# A nanobody against an Erysipelotrichales ABM domain

The target was an ABM domain-containing protein from Erysipelotrichales, possibly just one domain of the full protein. The binding site spanned helices, strands and connecting loops in the C-terminal part of this sequence.

Target sequence: MYIVLVKNKVNQSKKTEYMRDSQLFAEEMKEVAGCKDTYVLTSADYEDVIVNVEVWESKYVYEQYDGHVFLKYKEKLKSNFISNTIETYTL

Starting nanobody: QVQLVESGGGLVQPGRSLRLSCAASGYNLNIYNVAWYRQAPGKQRELVASISMLDTTNYADSVKGRFTISRDNGKNTVYLQMNSLKPEDTAVYYCNVDGKQYWGQGTQVTVSS

Computed backbone of the complex, before any changes:
Amino acid sequence: MYIVLVKNKVNQSKKTEYMRDSQLFAEEMKEVAGCKDTYVLTSADYEDVIVNVEVWESKYVYEQYDGHVFLKYKEKLKSNFISNTIETYTL
Amino acid sequence: QVQLVESGGGLVQPGRSLRLSCAASGYNLNIYNVAWYRQAPGKQRELVASISMLDTTNYADSVKGRFTISRDNGKNTVYLQMNSLKPEDTAVYYCNVDGKQYWGQGTQVTVSS
Repeated sequence: MYIVLVKNKVNQSKKTEYMRDSQLFAEEMKEVAGCKDTYVLTSADYEDVIVNVEVWESKYVYEQYDGHVFLKYKEKLKSNFISNTIETYTL
Repeated sequence: QVQLVESGGGLVQPGRSLRLSCAASGYNLNIYNVAWYRQAPGKQRELVASISMLDTTNYADSVKGRFTISRDNGKNTVYLQMNSLKPEDTAVYYCNVDGKQYWGQGTQVTVSS
């Protein structure tokens, strides 16, 4: 399995809206072939951090994904977003 | 390691423009953070411009207002438009994905009269 953590720094005044849109995005990602599960996490330590977790069958399947769900939600997420980092893990 | 292909460099006169391209085969750049770095001889590699997966952009002070980073969704490519080039912009330019150690060969930009 291949796990992708996207750690998002968000505008704190817009965190509720970002959280709602992230949850919709994550739910739709569960329908993507080879995406086994998703989670939307709030940071225990930082109020302005929301983490999207994606669990994929493999690195190859993740890398071949065309991004169509992300592109659908991109404009909604953009207005509340500051920056992110991406970390990847194998299981 | 992921390999990236930079292109579009060359020798140009001061005040001219170049457009650099960053392409990757086998995966979708449109869902990654991408950055351009440059390295001049005898200097450390420095960040020039970045574009997040949500299209927020950032620029080094030395290039702000002259350089523009962008994506082409249909071509799986990230660009660096370099206008009003100066001799101090002379360097090898590299693109990088998500801040990881994915470096290509780079593309040489030389600005000289």

Numbering runs sequentially along each chain rather than following an antibody scheme, and residues belong to the nanobody unless marked as the target's. All structures here were computed, so every effect on binding is a prediction, not a measurement. Each round edited the current lead, initially the starting nanobody, and was compared with it.

## The loop contacts across the site

Round 1 was N33->S + L54->W. N33 in CDR1 had hydrogen-bonded to target N84, including its backbone, while L54 in CDR2 had packed against target F70, K74, L77, K78 and F81. Predicted binding was essentially unchanged, and the starting design stayed. Serine made no stable contact, and tryptophan traded target K78 for N84 and I86, so its reach may have offset the lost hydrogen bonds.

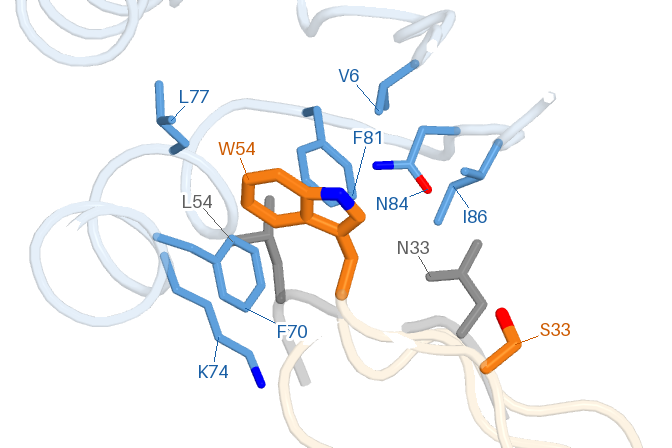
N33->S + L54->W near target F70, F81 and N84, with old side chains gray, new ones orange and target residues blue. Dashes in these pictures mark polar contacts in a single prediction; the text counts only contacts that most of the models share.

Round 2 combined N33->S + D98->Y, pairing the same serine with an edit to a CDR3 aspartate that rested on target I86. Predicted binding fell sharply, and no reliable pose emerged. Serine had been tolerated once, which cast some suspicion on the bulky tyrosine.

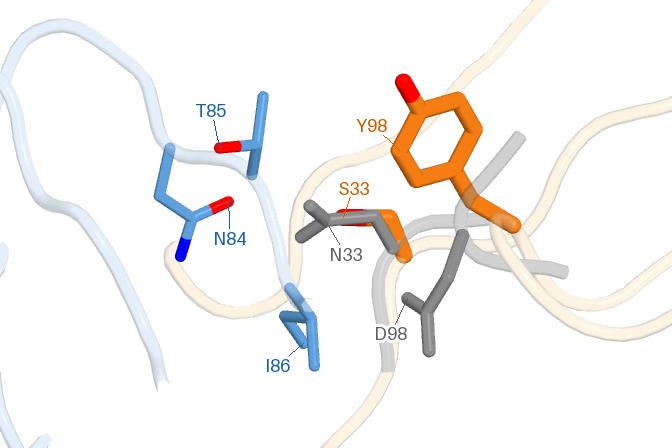
N33->S + D98->Y near target N84, T85 and I86.

In round 3, Y27->F + L54->G altered the CDR1 tyrosine lying against target E63 and the leucine on the F70–F81 patch. The pair was predicted to destabilize the complex severely, leaving its arrangement uncertain. Glycine has no side chain to cover that patch, a plausible but unisolated cause.

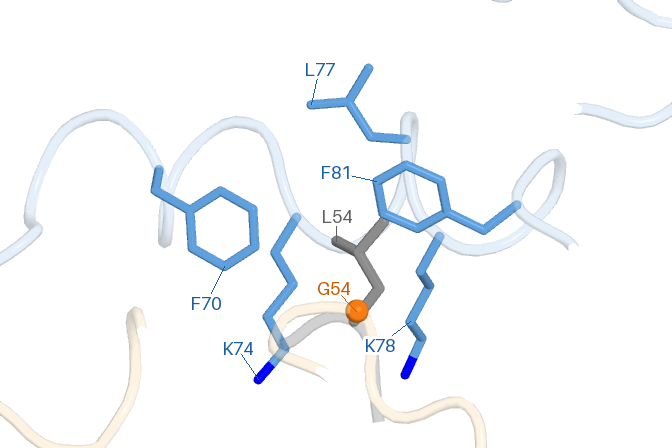
L54->G beside target F70, K74, L77, K78 and F81.

Round 4, S52->A + T56->D, changed two CDR2 residues that packed on target F81. Predicted binding was greatly reduced, with no convincing placement of the nanobody. A charge beside the aromatic ring may have been costly, as may losing the serine hydroxyl.

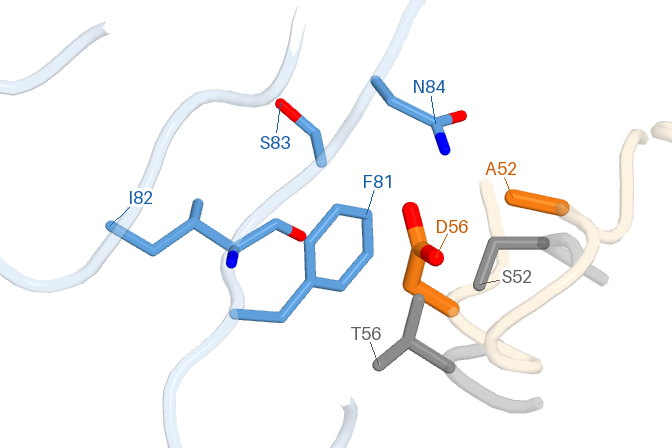
S52->A + T56->D near target F81, I82, S83 and N84.

Round 5 tried G26->P + D55->G. The CDR1 glycine's backbone had hydrogen-bonded to target Q64, and D55 in CDR2 had formed a salt bridge with target K74. The edits were predicted to diminish binding drastically, and the pose was unresolved. Proline restricts the backbone and glycine cannot pair with lysine, so either could have been responsible.

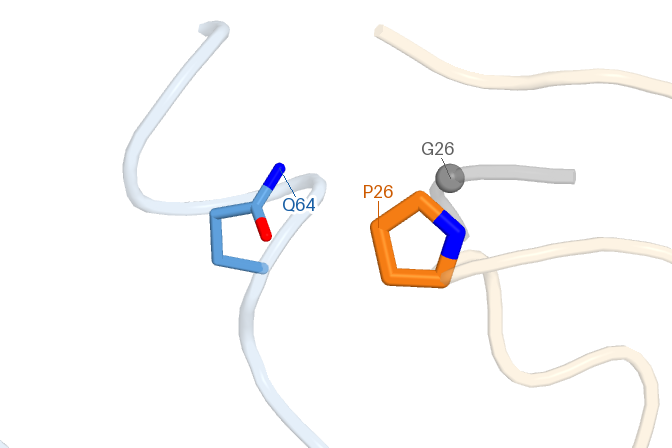
G26->P beside target Q64.

Round 6 revisited those contacts with target Q64 and K74 through G26->H + D55->Q. Predicted binding again dropped steeply, without a dependable pose. Both variants had removed the negative charge at 55, though both had also replaced the glycine.

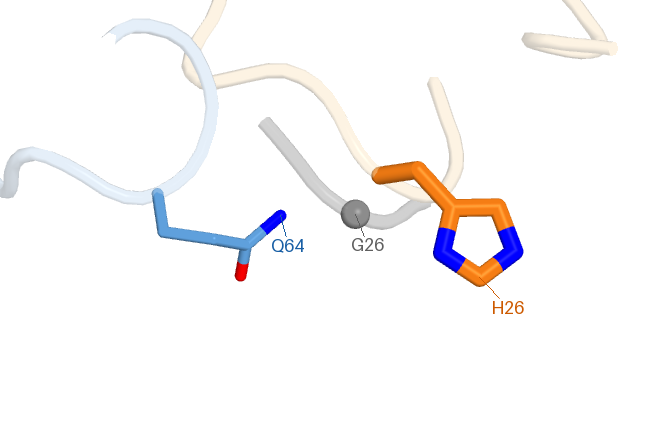
G26->H beside target Q64, with the variant laid onto the earlier design's pose.

Round 7 made the single edit N33->Y, replacing the hydrogen-bond partner of target N84. This alone was predicted to destabilize the complex strongly, and no trustworthy pose was found. The ring was probably too large for a spot against the target strand.

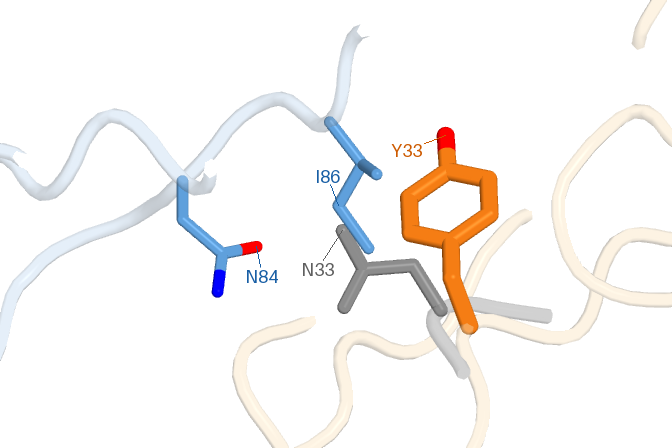
N33->Y near target N84 and I86.

Round 8, N33->Y + Y102->T, changed that same partner of target N84 along with a CDR3 tyrosine that grazed target K59. Predicted binding was far weaker and the pose again uncertain. Tyrosine at 33 was enough to account for this, so little could be learned about threonine.

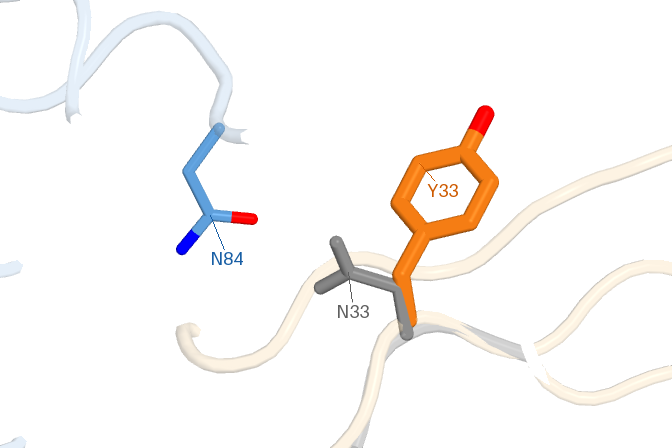
N33->Y beside target N84, with the variant laid onto the earlier design's pose.

Round 9 was L54->Q + D55->Y, replacing the leucine on the target's F70–F81 patch and the aspartate paired with target K74. A large loss of binding was predicted, with no credible pose. Once more the acid at 55 had gone, though again not alone. The starting design remained the current lead.

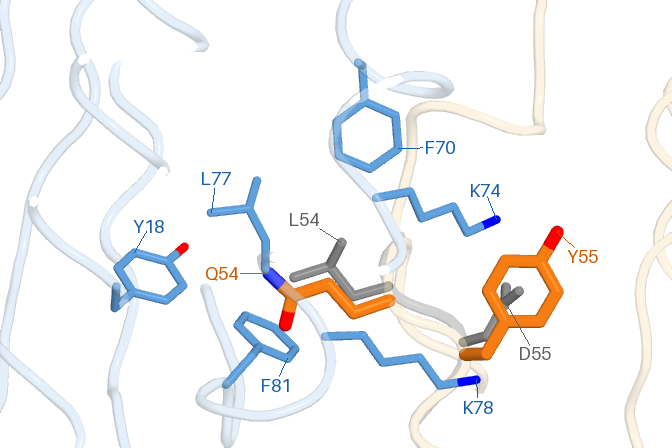
L54->Q + D55->Y near target F70, K74 and F81, with the variant laid onto the earlier design's pose.

## Around target Y62 and N84

Round 10 introduced Y32->R in CDR1, where tyrosine had packed against target Y62. The edit was predicted to boost binding greatly and became the current lead. Arginine kept the packing and added a hydrogen bond to the backbone of target Y62, probably because its long chain could lie along the ring while its tip donated to a carbonyl. Elsewhere, I31 gained packing on target L71, and Y102 a hydrogen bond to target K59.

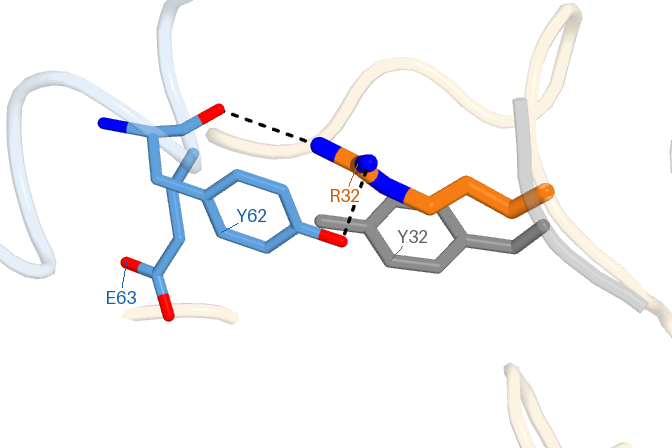
Y32->R beside target Y62 and E63.

In round 11, N33->A removed the amide that hydrogen-bonded to target N84. Predicted binding was heavily reduced, and the edit was dropped. Alanine only brushed target I86, K100 lost its hydrogen bond to target T88, and new contacts appeared with target Y2, V6 and Y62. Alongside the serine and tyrosine results, this suggested that position 33 suited something small but polar.

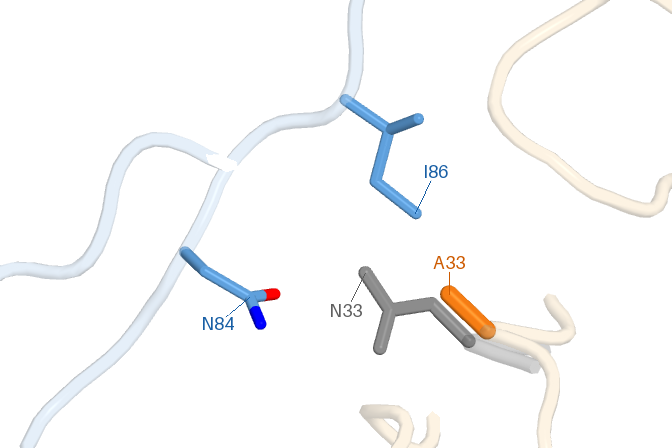
N33->A near target N84 and I86.

## The F70–F81 patch and the K59–E63 helix

Round 12 paired Y27->L + L54->F, at the residues packing on target E63 and the F70–F81 patch, respectively. Together they were predicted to stabilize the complex, and both entered the current lead. Each kept its predecessor's packing, and the F54 backbone gained a hydrogen bond to target K78. Y102 switched from target K59 to E63, while M53 lost target I86. A ring plausibly suited the hydrophobic patch, but the credit could not be divided.

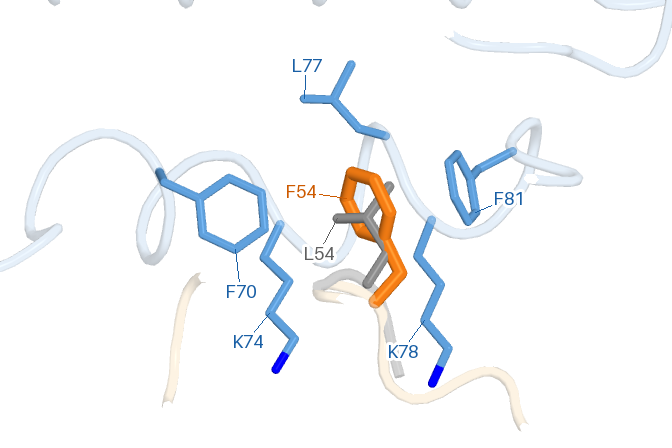
L54->F against target F70, K74, L77, K78 and F81.

Round 13 tested F54->Q, exchanging the ring on that patch for an amide. Predicted binding held about level, so phenylalanine stayed. Glutamine lost target F70 and L77 but kept the other packing and the K78 hydrogen bond, adding one to the backbone of target K74. Polar contact apparently could substitute for some packing, which made D55->Y the likelier problem in round 9.

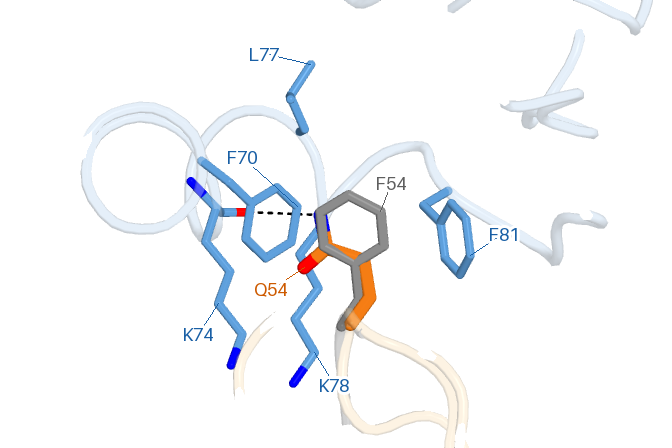
F54->Q amid target F70, K74, L77, K78 and F81.

Round 14, Y102->L, replaced a tyrosine that packed on target K59 and E63 and hydrogen-bonded to the latter. No appreciable change in binding was predicted, and the current lead stood. Leucine made no lasting contact, suggesting that the tyrosine's interactions contributed little.

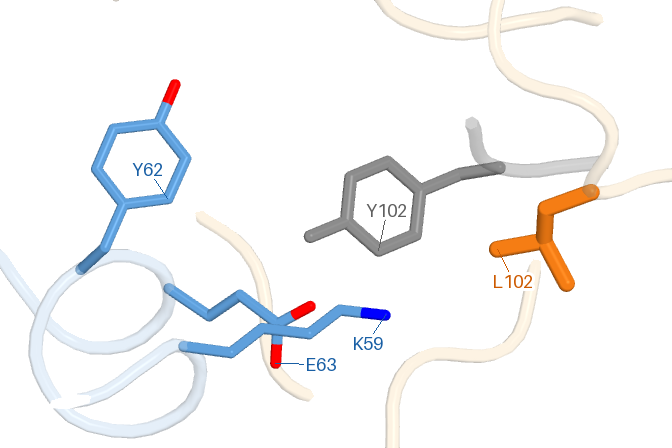
Y102->L near target K59, Y62 and E63.

Round 15 applied N33->D + Y102->R to the partners of target N84 and of target K59 and E63. Predicted binding was about the same, and neither edit was kept. Aspartate, still small and polar, packed on target I86 without the N84 hydrogen bond. Arginine formed a salt bridge with target E63 but approached the like-charged K59, perhaps cancelling the benefit.

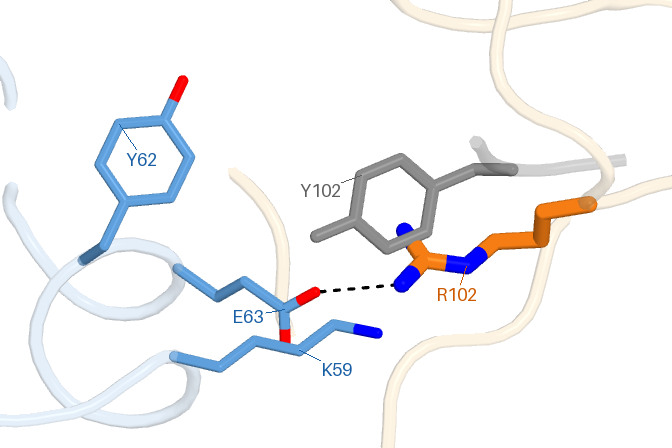
Y102->R near target K59, Y62 and E63.

In round 16, N30->F + F54->W enlarged a CDR1 residue that skimmed target L71 and the ring on the F70–F81 patch. The combination was predicted to diminish binding and was set aside. F30 packed on target L71 while I31 lost that contact, and W54 kept the packing but not the backbone hydrogen bond to target K78. Either loss might have mattered.

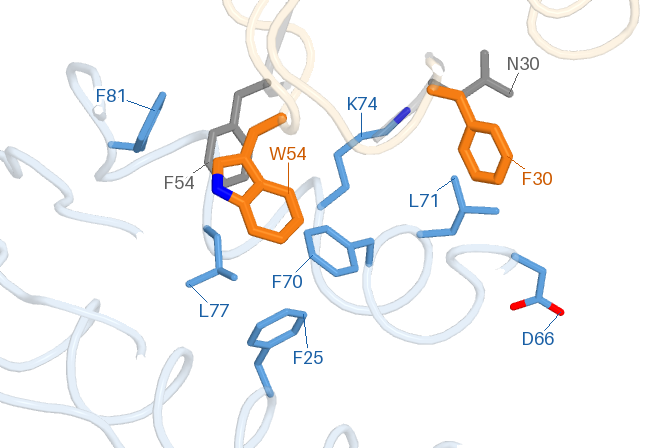
N30->F + F54->W near target F70, L71, K74 and F81.

Round 17 was G26->V + Q101->E. The glycine's backbone had bonded to target Q64, whereas Q101 in CDR3 had no persistent contact. Predicted binding improved, making this the current lead. Valine packed on target E63, and glutamate formed a salt bridge with target K59 despite lying near the like-charged E63. R32 and K100 also gained hydrogen bonds to target Y62 and T88, respectively. Either edit could have helped, and G26 proved replaceable, pointing further toward D55 in rounds 5 and 6.

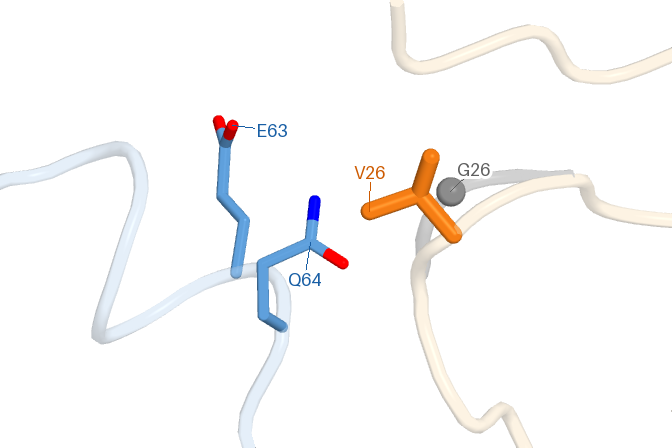
G26->V beside target E63 and Q64.

## Target Y62 and the neighboring strand

Round 18, R32->S, shortened the arginine that packed on target Y62 and hydrogen-bonded to its backbone and side chain. The edit was predicted to destabilize the complex, so arginine stayed. Serine held no steady contact, presumably being too short, and I31 lost its packing on target Y65.

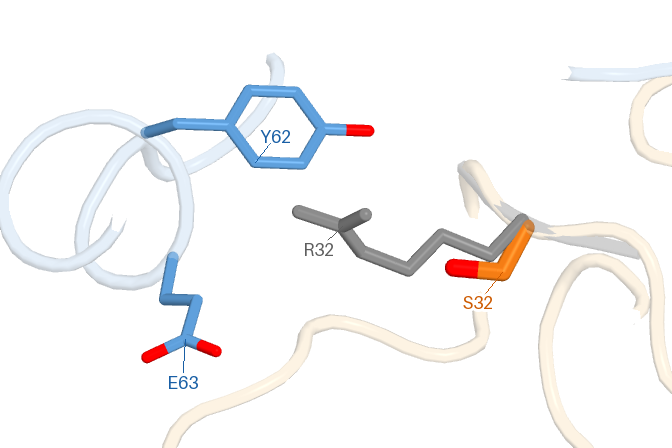
R32->S near target Y62 and E63.

Round 19 combined D98->F + Y102->H, changing the aspartate on target I86 and the tyrosine bonded to target E63. Predicted binding was greatly reduced, and the current lead was retained. F98 packed on target Y62 instead, H102 made no stable contact, and V26, R32 and K100 each lost an interaction. Since 102 had tolerated other residues, the ring at 98 was the likelier cause, perhaps by intruding on R32's partner.

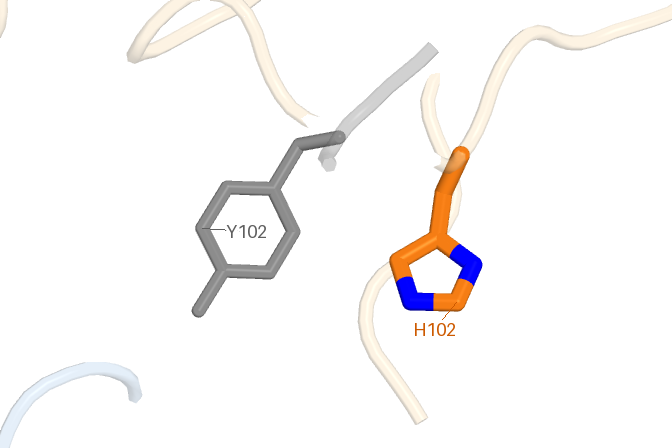
Y102->H with the old binder laid onto the new pose and no target residue close enough to draw.

## What the target asked of a binder

The best design came from round 17 and carried G26->V + Y27->L + Y32->R + L54->F + Q101->E. Its predicted binding was far better than at the start, and its interface was modelled with confidence.

Final nanobody: QVQLVESGGGLVQPGRSLRLSCAASVLNLNIRNVAWYRQAPGKQRELVASISMFDTTNYADSVKGRFTISRDNGKNTVYLQMNSLKPEDTAVYYCNVDGKEYWGQGTQVTVSS

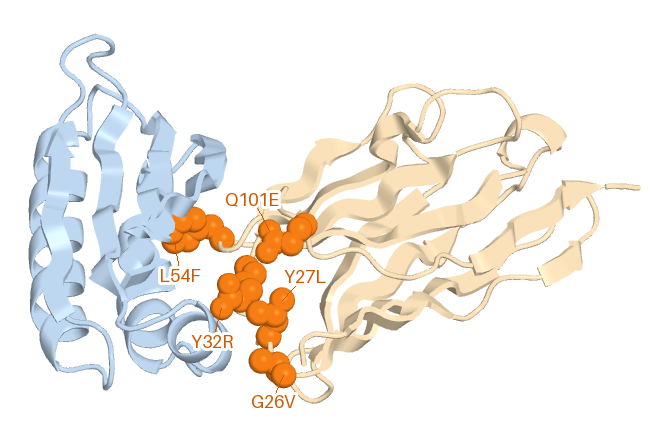
The final complex, with the target pale blue, the nanobody pale orange and side chains that differ from the start as orange spheres.

The predictions most clearly favored arginine at 32, long enough to pack on target Y62 and hydrogen-bond to it. Position 33, facing target N84, suited a small polar residue, preferably asparagine, and neither alanine nor tyrosine. At 54, phenylalanine covered the target's F70–F81 patch, although glutamine served about as well, and tryptophan showed no advantage.

Evidence from paired edits favored keeping aspartate at 55 opposite target K74, and S52 and T56 against target F81. It also supported valine and leucine at 26 and 27 against target E63, and glutamate at 101 opposite target K59, while position 102 was fairly permissive. Aromatic rings at 30 or 98 and glycine at 54 appeared only in variants with weaker predicted binding and are best avoided, though none was tested alone.